Mutations of a helical minibinder against a bacterial Panacea domain

The target was a bacterial antitoxin SocA-like Panacea domain-containing protein, with this sequence: MQIESYEQPYLNIENPANIDTVIELLVSKGEEIEKPISILKLHKLLYYIQAWHLALYDRPVLRERFQAWVHGPASRSVFDKFKKDKGMYDSLTLGDITRTNSLLSPEILFHVNEVLDVYMKYSGSELEDMTHQEDPWLKARADIPSYQSSENYIQESDMTIYYRARLV

The starting design was a minibinder of 71 residues: EEEEEEEESEEERRERIERAKQFYEKMSKQLREKIAQLESQGGDGGEERQRLIEFLKRRLEKAERLKAELQ

The two are predicted to dock like this:
């Protein structure tokens, strides 16, 4: 009887991925290329990691949701991790983050690296400008002026639709 | 000549390469399964599903190329 086989390889990782493990990878890449990432850039990279995972696989990779802040998509929980010691334009080093014992699945690790291959070259401000012109952020802002704060959540269905249409 | 870094022995390098090969093997298997799943969903498949299949095939090709480049 094969119904009780243990075919759950994704159970060897957090489901969804542990965001601290992803943050560690991103900060490590910044140190590796000698261009430490800012907290602003961290938020944008995490957003694109989630957005493209939704577009490709129809499911989120991070449990965190993103809100349509003035400076583009941002996660409240990620902001709260660093708000005591860092501002949005401050850079992160490995000394600023918590090491984790969690592992990323091969698929998730490859996905994150693919996103970095596209977006790591941009500054946080350039990424912010990009998100400001994309439907998921714009729709979540509704009629709120661009300068006015908002905590509206960016709809993951809007992310899936928009980024999947841009796969070519 | 080599750089004066005491980071990685030859044995450690071989282990790192073997782990990378295993990573790409697992990744390729997962991509093939996903592509097969999408292809099996019927002939009605929209243009969007076909673009997704083609994108995943390119991702698969890249994973296989990177694996083959490991020495």
């Amino acid at each position: 009887m094969q119904i009780e086989s243990y075919e759950q390889p994704y159970l060897n990782i957090e489901n969804p991925a542990n965001i601290d493990t992803v943050i560690e990878l991103l900060v490590s890449k910044g140190e590796e290329i000698e261009k430490p990432i800012s907290i602003l850039k961290l938020h944008k990279l995490l957003y694109y990691i989630q957005a493209w995972h939704l577009a490709l696989y129809d499911r989120p990779v991070l449990r965190e949701r993103f809100q349509a802040w003035v400076h583009g998509p941002a996660s409240r929980s990620v902001f709260d991790k660093f708000k005591k010691d860092k501002g949005m334009y401050d850079s992160l080093t490995l000394g600023d983050i918590t090491r984790t014992n969690s592992l990323l699945s091969p698929e998730i690790l490859f996905h994150v690296n693919e996103v970095l291959d596209v977006y790591m070259k941009y500054s946080g401000s350039e990424l912010e400008d990009m998100t400001h012109q994309e439907d998921p952020w714009l729709k979540a802002r509704a009629d709120i002026p661009s300068y006015q704060s908002s905590e509206n959540y960016i709809q993951e269905s809007d992310m899936t639709i928009y980024y999947r249409a841009r796969l070519v | 000549e080599e750089e004066e870094e005491e980071e990685e022995s030859e044995e450690e390098r071989r282990e790192r390469i073997e782990r990378a090969k295993q990573f790409y093997e697992k990744m390729s298997k997962q991509l093939r399964e996903k592509i097969a799943q999408l292809e099996s969903q019927g002939g009605d498949g929209g243009e969007e599903r076909q673009r997704l299949i083609e994108f995943l095939k390119r991702r698969l090709e890249k994973a296989e190329r990177l694996k083959a480049e490991l020495q």

The site lay mainly on two helical stretches of the target, one bearing L56 and Y57 and the other running from P106 to D117, and extended to the chain's end around L167. The binder's first helix laid F23, Y24 and M27 over the target's P106, E107 and F110. Its second helix brought L52, F55 and L56 against the target's L56, Y57 and L167, with binder residues R59 and K62 reaching toward the target's E114.

All structures and outcomes here were computed, and none was tested by experiment. Each step was made on the current lead, meaning the best design up to that point, and was compared with it.

1. K26F/A63L placed a larger hydrophobic side chain on each binder helix. K26, on the first, had no steady contact with the target, and A63, on the second, only grazed the target's F110. The pair was predicted to be damaging and was dropped. The variant could not be placed on the target with confidence. Added bulk may have disturbed the fit, but neither mutation could be singled out.

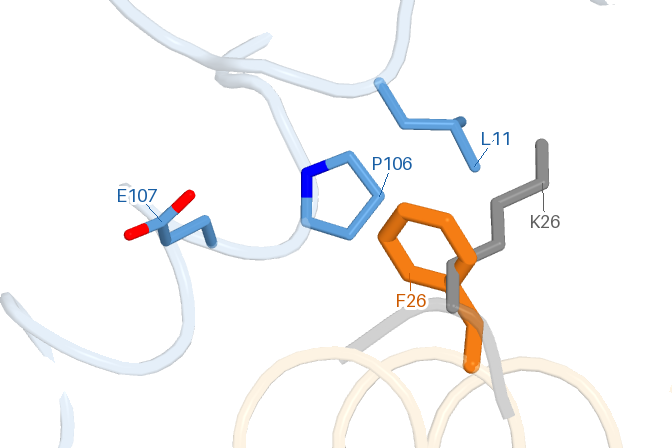
K26F, with the old side chain in gray, the new one in orange and target residues L11, P106 and E107 in blue. Only one of the repeated predictions is pictured each time, with dashes for its possible hydrogen bonds; a bond that most other predictions lack is treated as absent in the text.

2. L31I exchanged one isomer for another on the binder's first helix, where the leucine lightly touched the target's Y57. It was predicted to be tolerated, with no clear gain, and the starting design remained the current lead. No reliable binding pose emerged, which left some doubt over this result. Keeping the same size and hydrophobicity may have sufficed at so light a contact.

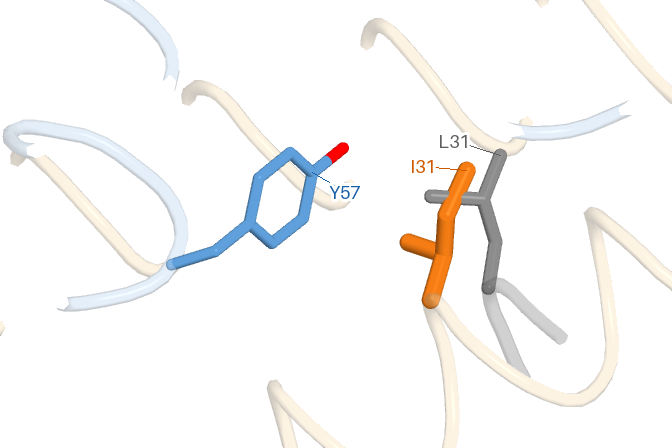
L31I and the target's Y57.

3. A63R replaced the methyl group at the edge of the target's F110 with a long, positively charged side chain. The prediction was that this would be damaging, and it was not kept. The variant's position on the target was uncertain. Both enlargements of binder residue 63 had now fared poorly, suggesting little room beside the aromatic ring, although the leucine had not been tried alone.

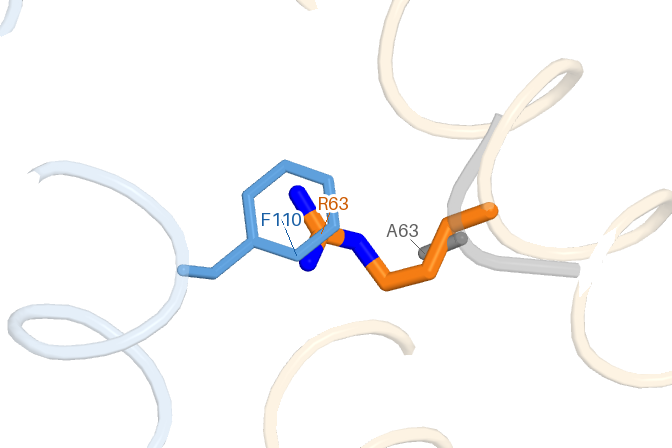
A63R beside the target's F110, with the variant laid onto the earlier design's pose.

4. L31F put an aromatic ring where the binder's leucine brushed the target's Y57. This mutation was predicted to be damaging and was discarded. No dependable pose showed whether the rings met. Since isoleucine had made little difference, the larger, more rigid phenylalanine may simply have been harder to accommodate.

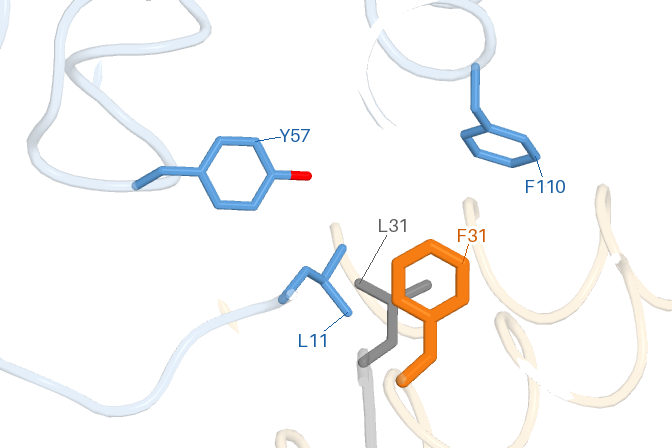
L31F with target residues L11, Y57 and F110.

5. R51S/R59M removed two arginines from the binder's second helix. R51 had only a marginal contact with the target's A165, whereas R59 formed hydrogen bonds to the target's Y57 and H111 and lay against F110 and E114. Together the mutations were predicted to be damaging, and the current lead stood. The binding arrangement was unresolved. Methionine retains a long, flexible chain but cannot donate arginine's hydrogen bonds, a plausible cause that could not be separated from the change at position 51.

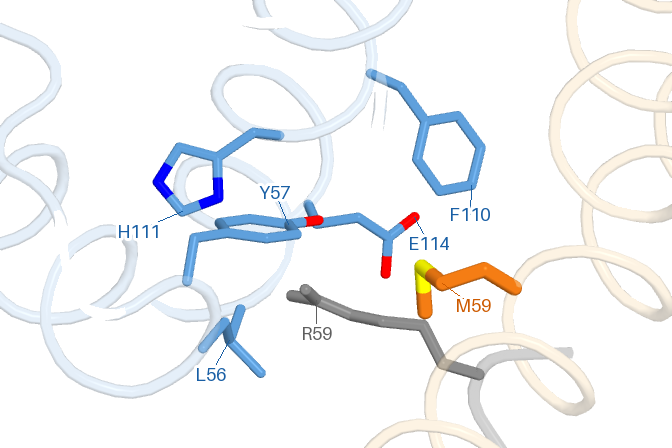
R59M among target residues L56, Y57, F110, H111 and E114.

6. K34R kept a positive charge on the binder's first helix, at a position where lysine only skimmed the target's L56 and Y57. It was predicted to be strongly advantageous, and the variant became the current lead. The arginine donated a hydrogen bond to the backbone of the target's L56, rested against Y57 and formed a salt bridge with D58. Its flat guanidinium group reaches farther than lysine's amine and offers more donors, which probably let it engage these neighboring residues together. The gain came despite the nearby positive charge of the target's R164.

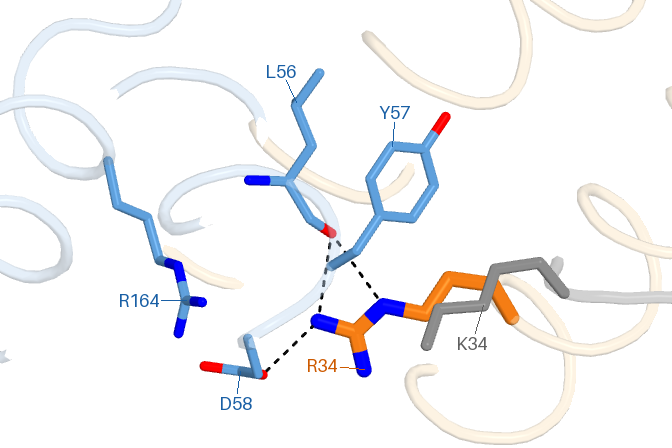
K34R with target residues L56, Y57, D58 and R164.

7. Y24V/E48Y took a ring from the binder's first helix and added one to the second. Y24 had rested on the target's F110, and E48, in the current lead, lay against the target's R164. The combination was predicted to be severely damaging and was set aside, with no trustworthy pose to inspect. Valine could have left F110 less covered, and tyrosine removed a negative charge beside an arginine. Either or both might have been responsible.

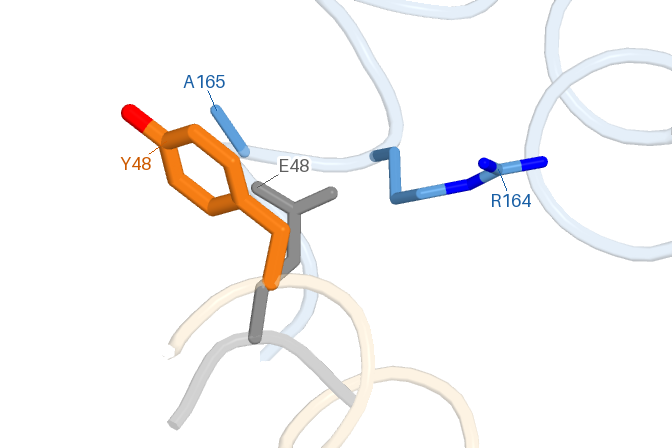
E48Y near the target's R164 and A165.

8. R51K shortened a basic binder side chain that lightly touched the target's A165 and L167. Though conservative, the mutation was predicted to be damaging, so the arginine stayed. Lysine kept only the faint contact with L167, while the binder's L66 gained a contact with the target's F110. These small shifts did not readily explain the result.

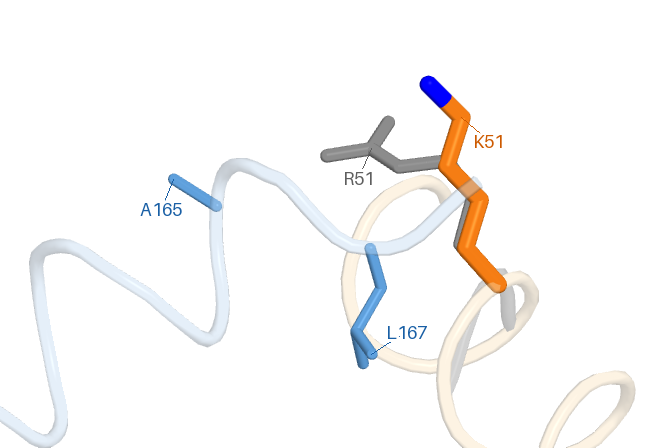
R51K with the target's A165 and L167.

9. R59W substituted an indole for the binder arginine that bonded to the target's Y57 and H111 and lay along F110 and E114. Severe damage was predicted, and the mutation was not carried forward. The variant had no well-defined placement. Tryptophan offers a broad surface, but its rigid ring, single donor and lack of charge probably made it a poor substitute in this partly polar spot.

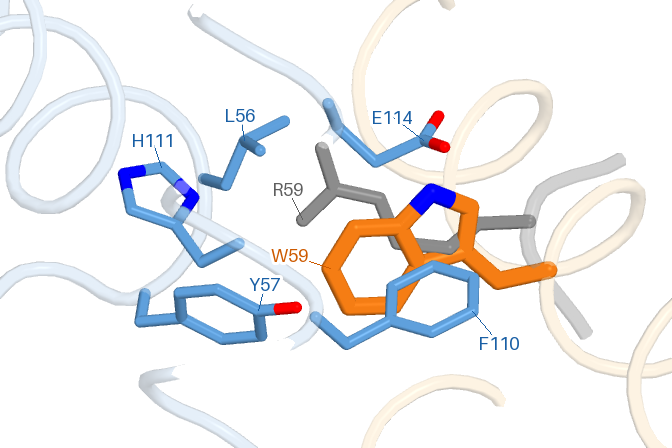
R59W with target residues L56, Y57, F110, H111 and E114, the variant laid onto the earlier design's pose.

10. E48K reversed the charge of the binder residue lying against the target's R164. It was predicted to be highly damaging and was rejected. Without a confident pose the cause could only be inferred, but repulsion was a reasonable candidate. The lysine would have added a positive charge near R164, which already had the binder's R34 close by.

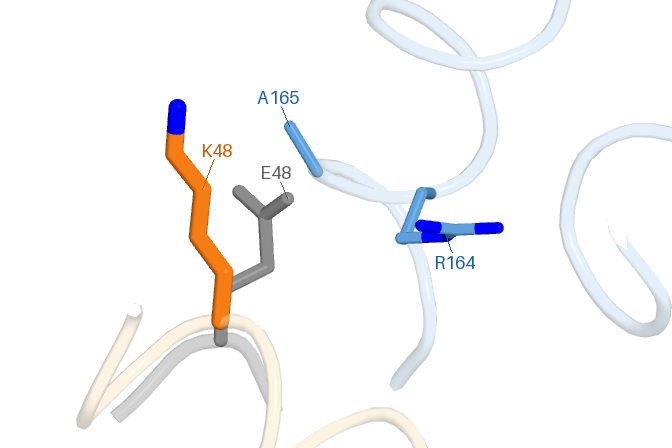
E48K near the target's R164 and A165.

11. E48G removed that same binder side chain from beside the target's R164 altogether. This was predicted to be damaging, though less so than the charge reversal, and the glutamate was retained. Glycine made no lasting contact with the target, and it also tends to weaken helices. All the replacements at this position were consistent with a preference for an acidic side chain, although the glutamate's modelled contact was one of packing and not a salt bridge.

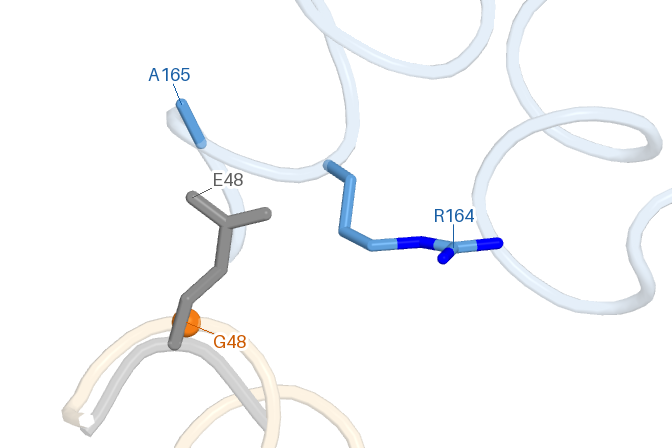
E48G with the target's R164 and A165.

12. Y24W enlarged the binder's aromatic side chain resting on the target's F110. The exchange was predicted to be tolerated, with essentially no change, and the current lead kept its tyrosine. Tryptophan leaned on F110 just as tyrosine had and found no further partner. Either ring apparently supplied enough surface.

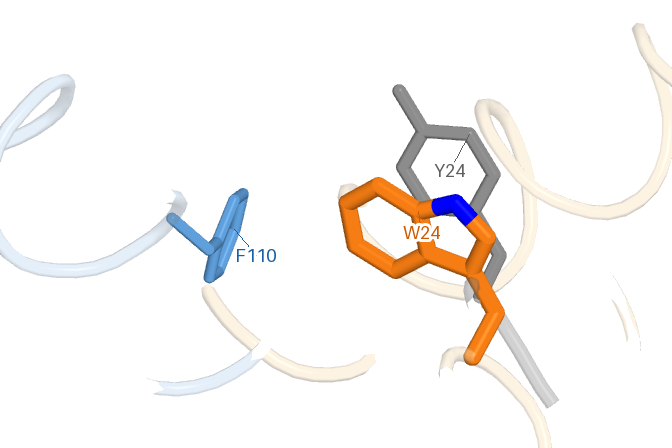
Y24W and the target's F110.

13. R59K preserved the charge of the binder residue that formed hydrogen bonds to the target's Y57 and H111 and packed against F110 and E114. The mutation was predicted to be severely damaging and was abandoned. No convincing complex was obtained. Positive charge alone thus seemed insufficient, and the position probably depended on the reach and geometry of the guanidinium group, which methionine and tryptophan also lacked.

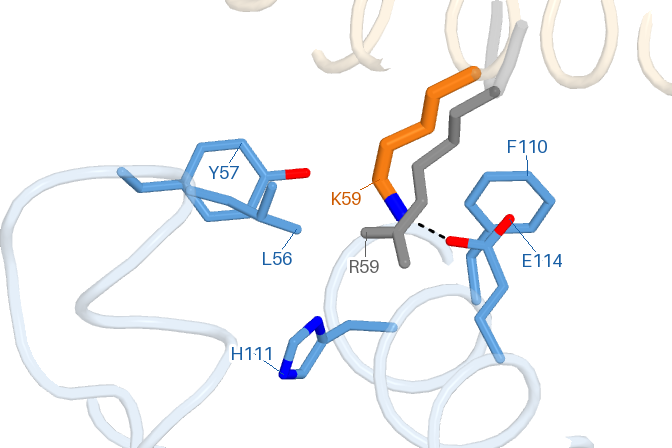
R59K among target residues L56, Y57, F110, H111 and E114.

14. K26E reversed a charge on the binder's first helix, where the lysine of the current lead just reached the target's P106. This was predicted to be advantageous, and the variant took over as the current lead. Glutamate packed against P106 but formed no salt bridge, so the contacts did not explain any role for its charge. Its shorter chain may have settled better against the proline ring.

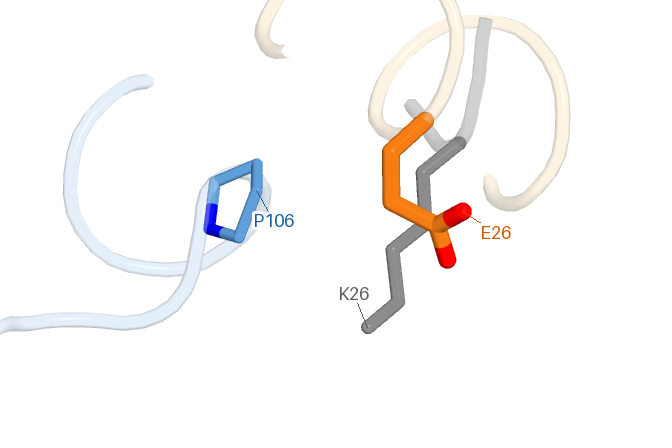
K26E and the target's P106.

15. M27V/Q30F altered successive turns of the binder's first helix. M27 had lain across the target's P106, E107 and F110, and Q30 against E107. The pair was predicted to be strongly advantageous, and both mutations entered the current lead. Valine kept the contacts with P106 and F110 but gave up E107. Phenylalanine packed against both E107 and Y57, and the binder's L31 now packed on Y57 too. The smaller residue may have made room for the ring, extending the hydrophobic surface around Y57, but neither mutation was tried alone.

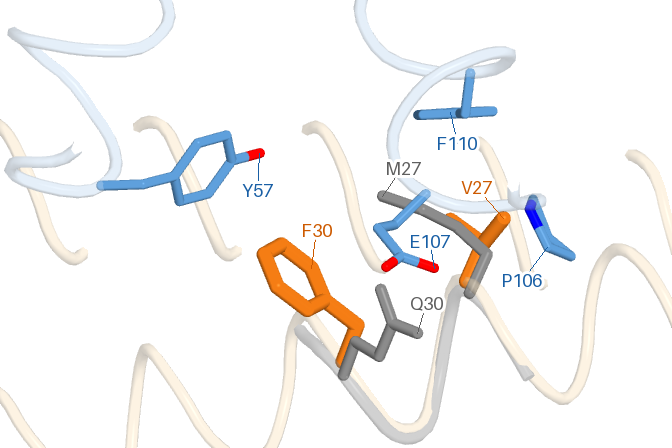
M27V/Q30F with target residues Y57, P106, E107 and F110.

16. R51F/R59Y turned two arginines of the binder's second helix into aromatic residues. R51 had grazed the target's A165 and L167, and R59 still bonded to Y57 and H111 while lying against F110 and E114. The pair was predicted to be highly damaging and went no further. Its pose was unreliable. Losing R59 could have been enough, given the single mutations there, although the phenylalanine may have contributed.

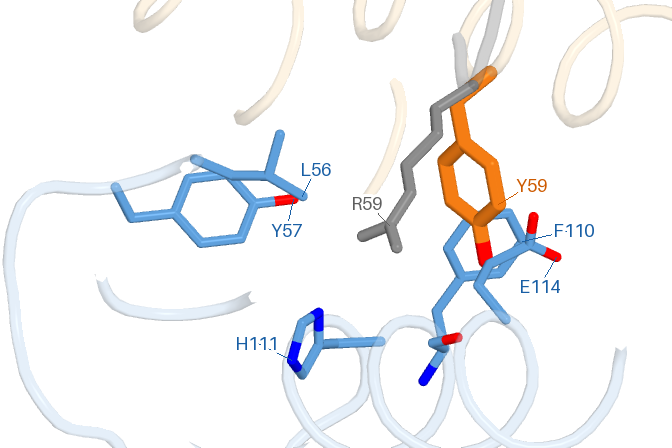
R59Y with target residues L56, Y57, F110, H111 and E114, the variant laid onto the earlier design's pose.

17. F55V shrank a hydrophobic residue on the binder's second helix that packed against the target's L56 and L167. The smaller side chain was predicted to be tolerated, with no clear change, and the current lead kept its phenylalanine. Valine held on to L167 but lost the target's L56, and elsewhere the binder's F23 lost its contact with F110. The contacts did not show why these losses cost so little, though other binder residues may have covered the same surfaces.

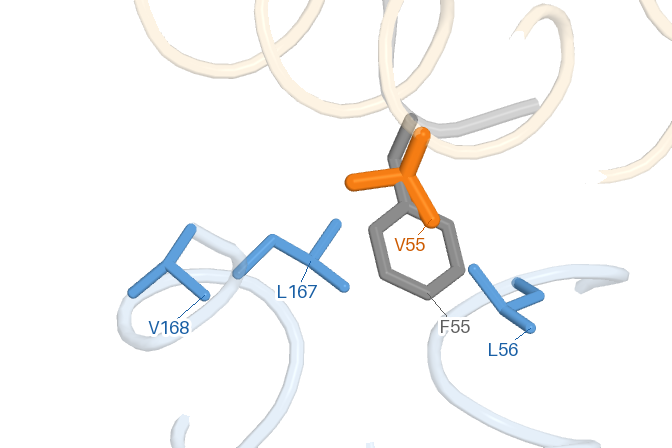
F55V with target residues L56, L167 and V168.

The best design overall was the one from step 15, which carried K26E/M27V/Q30F/K34R: EEEEEEEESEEERRERIERAKQFYEEVSKFLRERIAQLESQGGDGGEERQRLIEFLKRRLEKAERLKAELQ

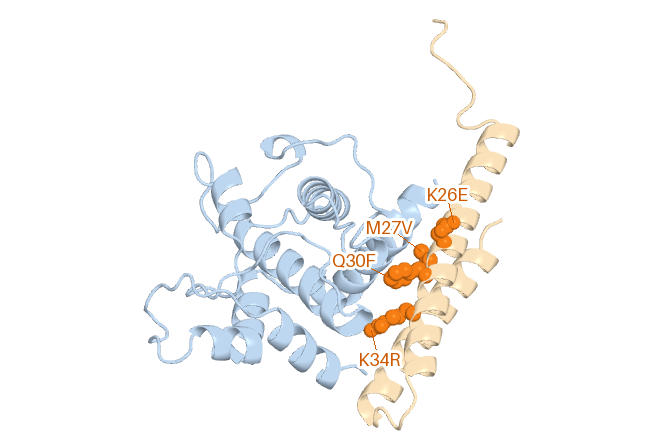
The final complex, with the target in pale blue, the binder in pale orange and the side chains that differ from the start as orange spheres.

This design was predicted to be far better than the start, and its interface was modelled with confidence. All the retained mutations lay on the binder's first helix.

For this target, the predictions favored a hydrophobic face anchored by two binder arginines. R34 engaged the target's L56 backbone, Y57 and D58, while R59 bonded to the target's Y57 and H111. Lysine was predicted to be much poorer at both positions. Around them, the binder's F23, an aromatic residue at 24, V27 paired with F30, and L31 covered the target's P106, F110 and Y57. The binder's L52, F55 and L56 covered the target's L56, Y57 and L167, with valine also tolerated at 55. Glutamate was favored at binder position 26, beside the target's P106, and at 48, beside R164. The binder's K62 formed salt bridges with the target's E114 and D117, but it was never varied.

Within the binder, the predictions weighed against replacing R59, placing a positive charge or glycine at 48, shortening R51 to lysine, and adding bulk at 31 or 63.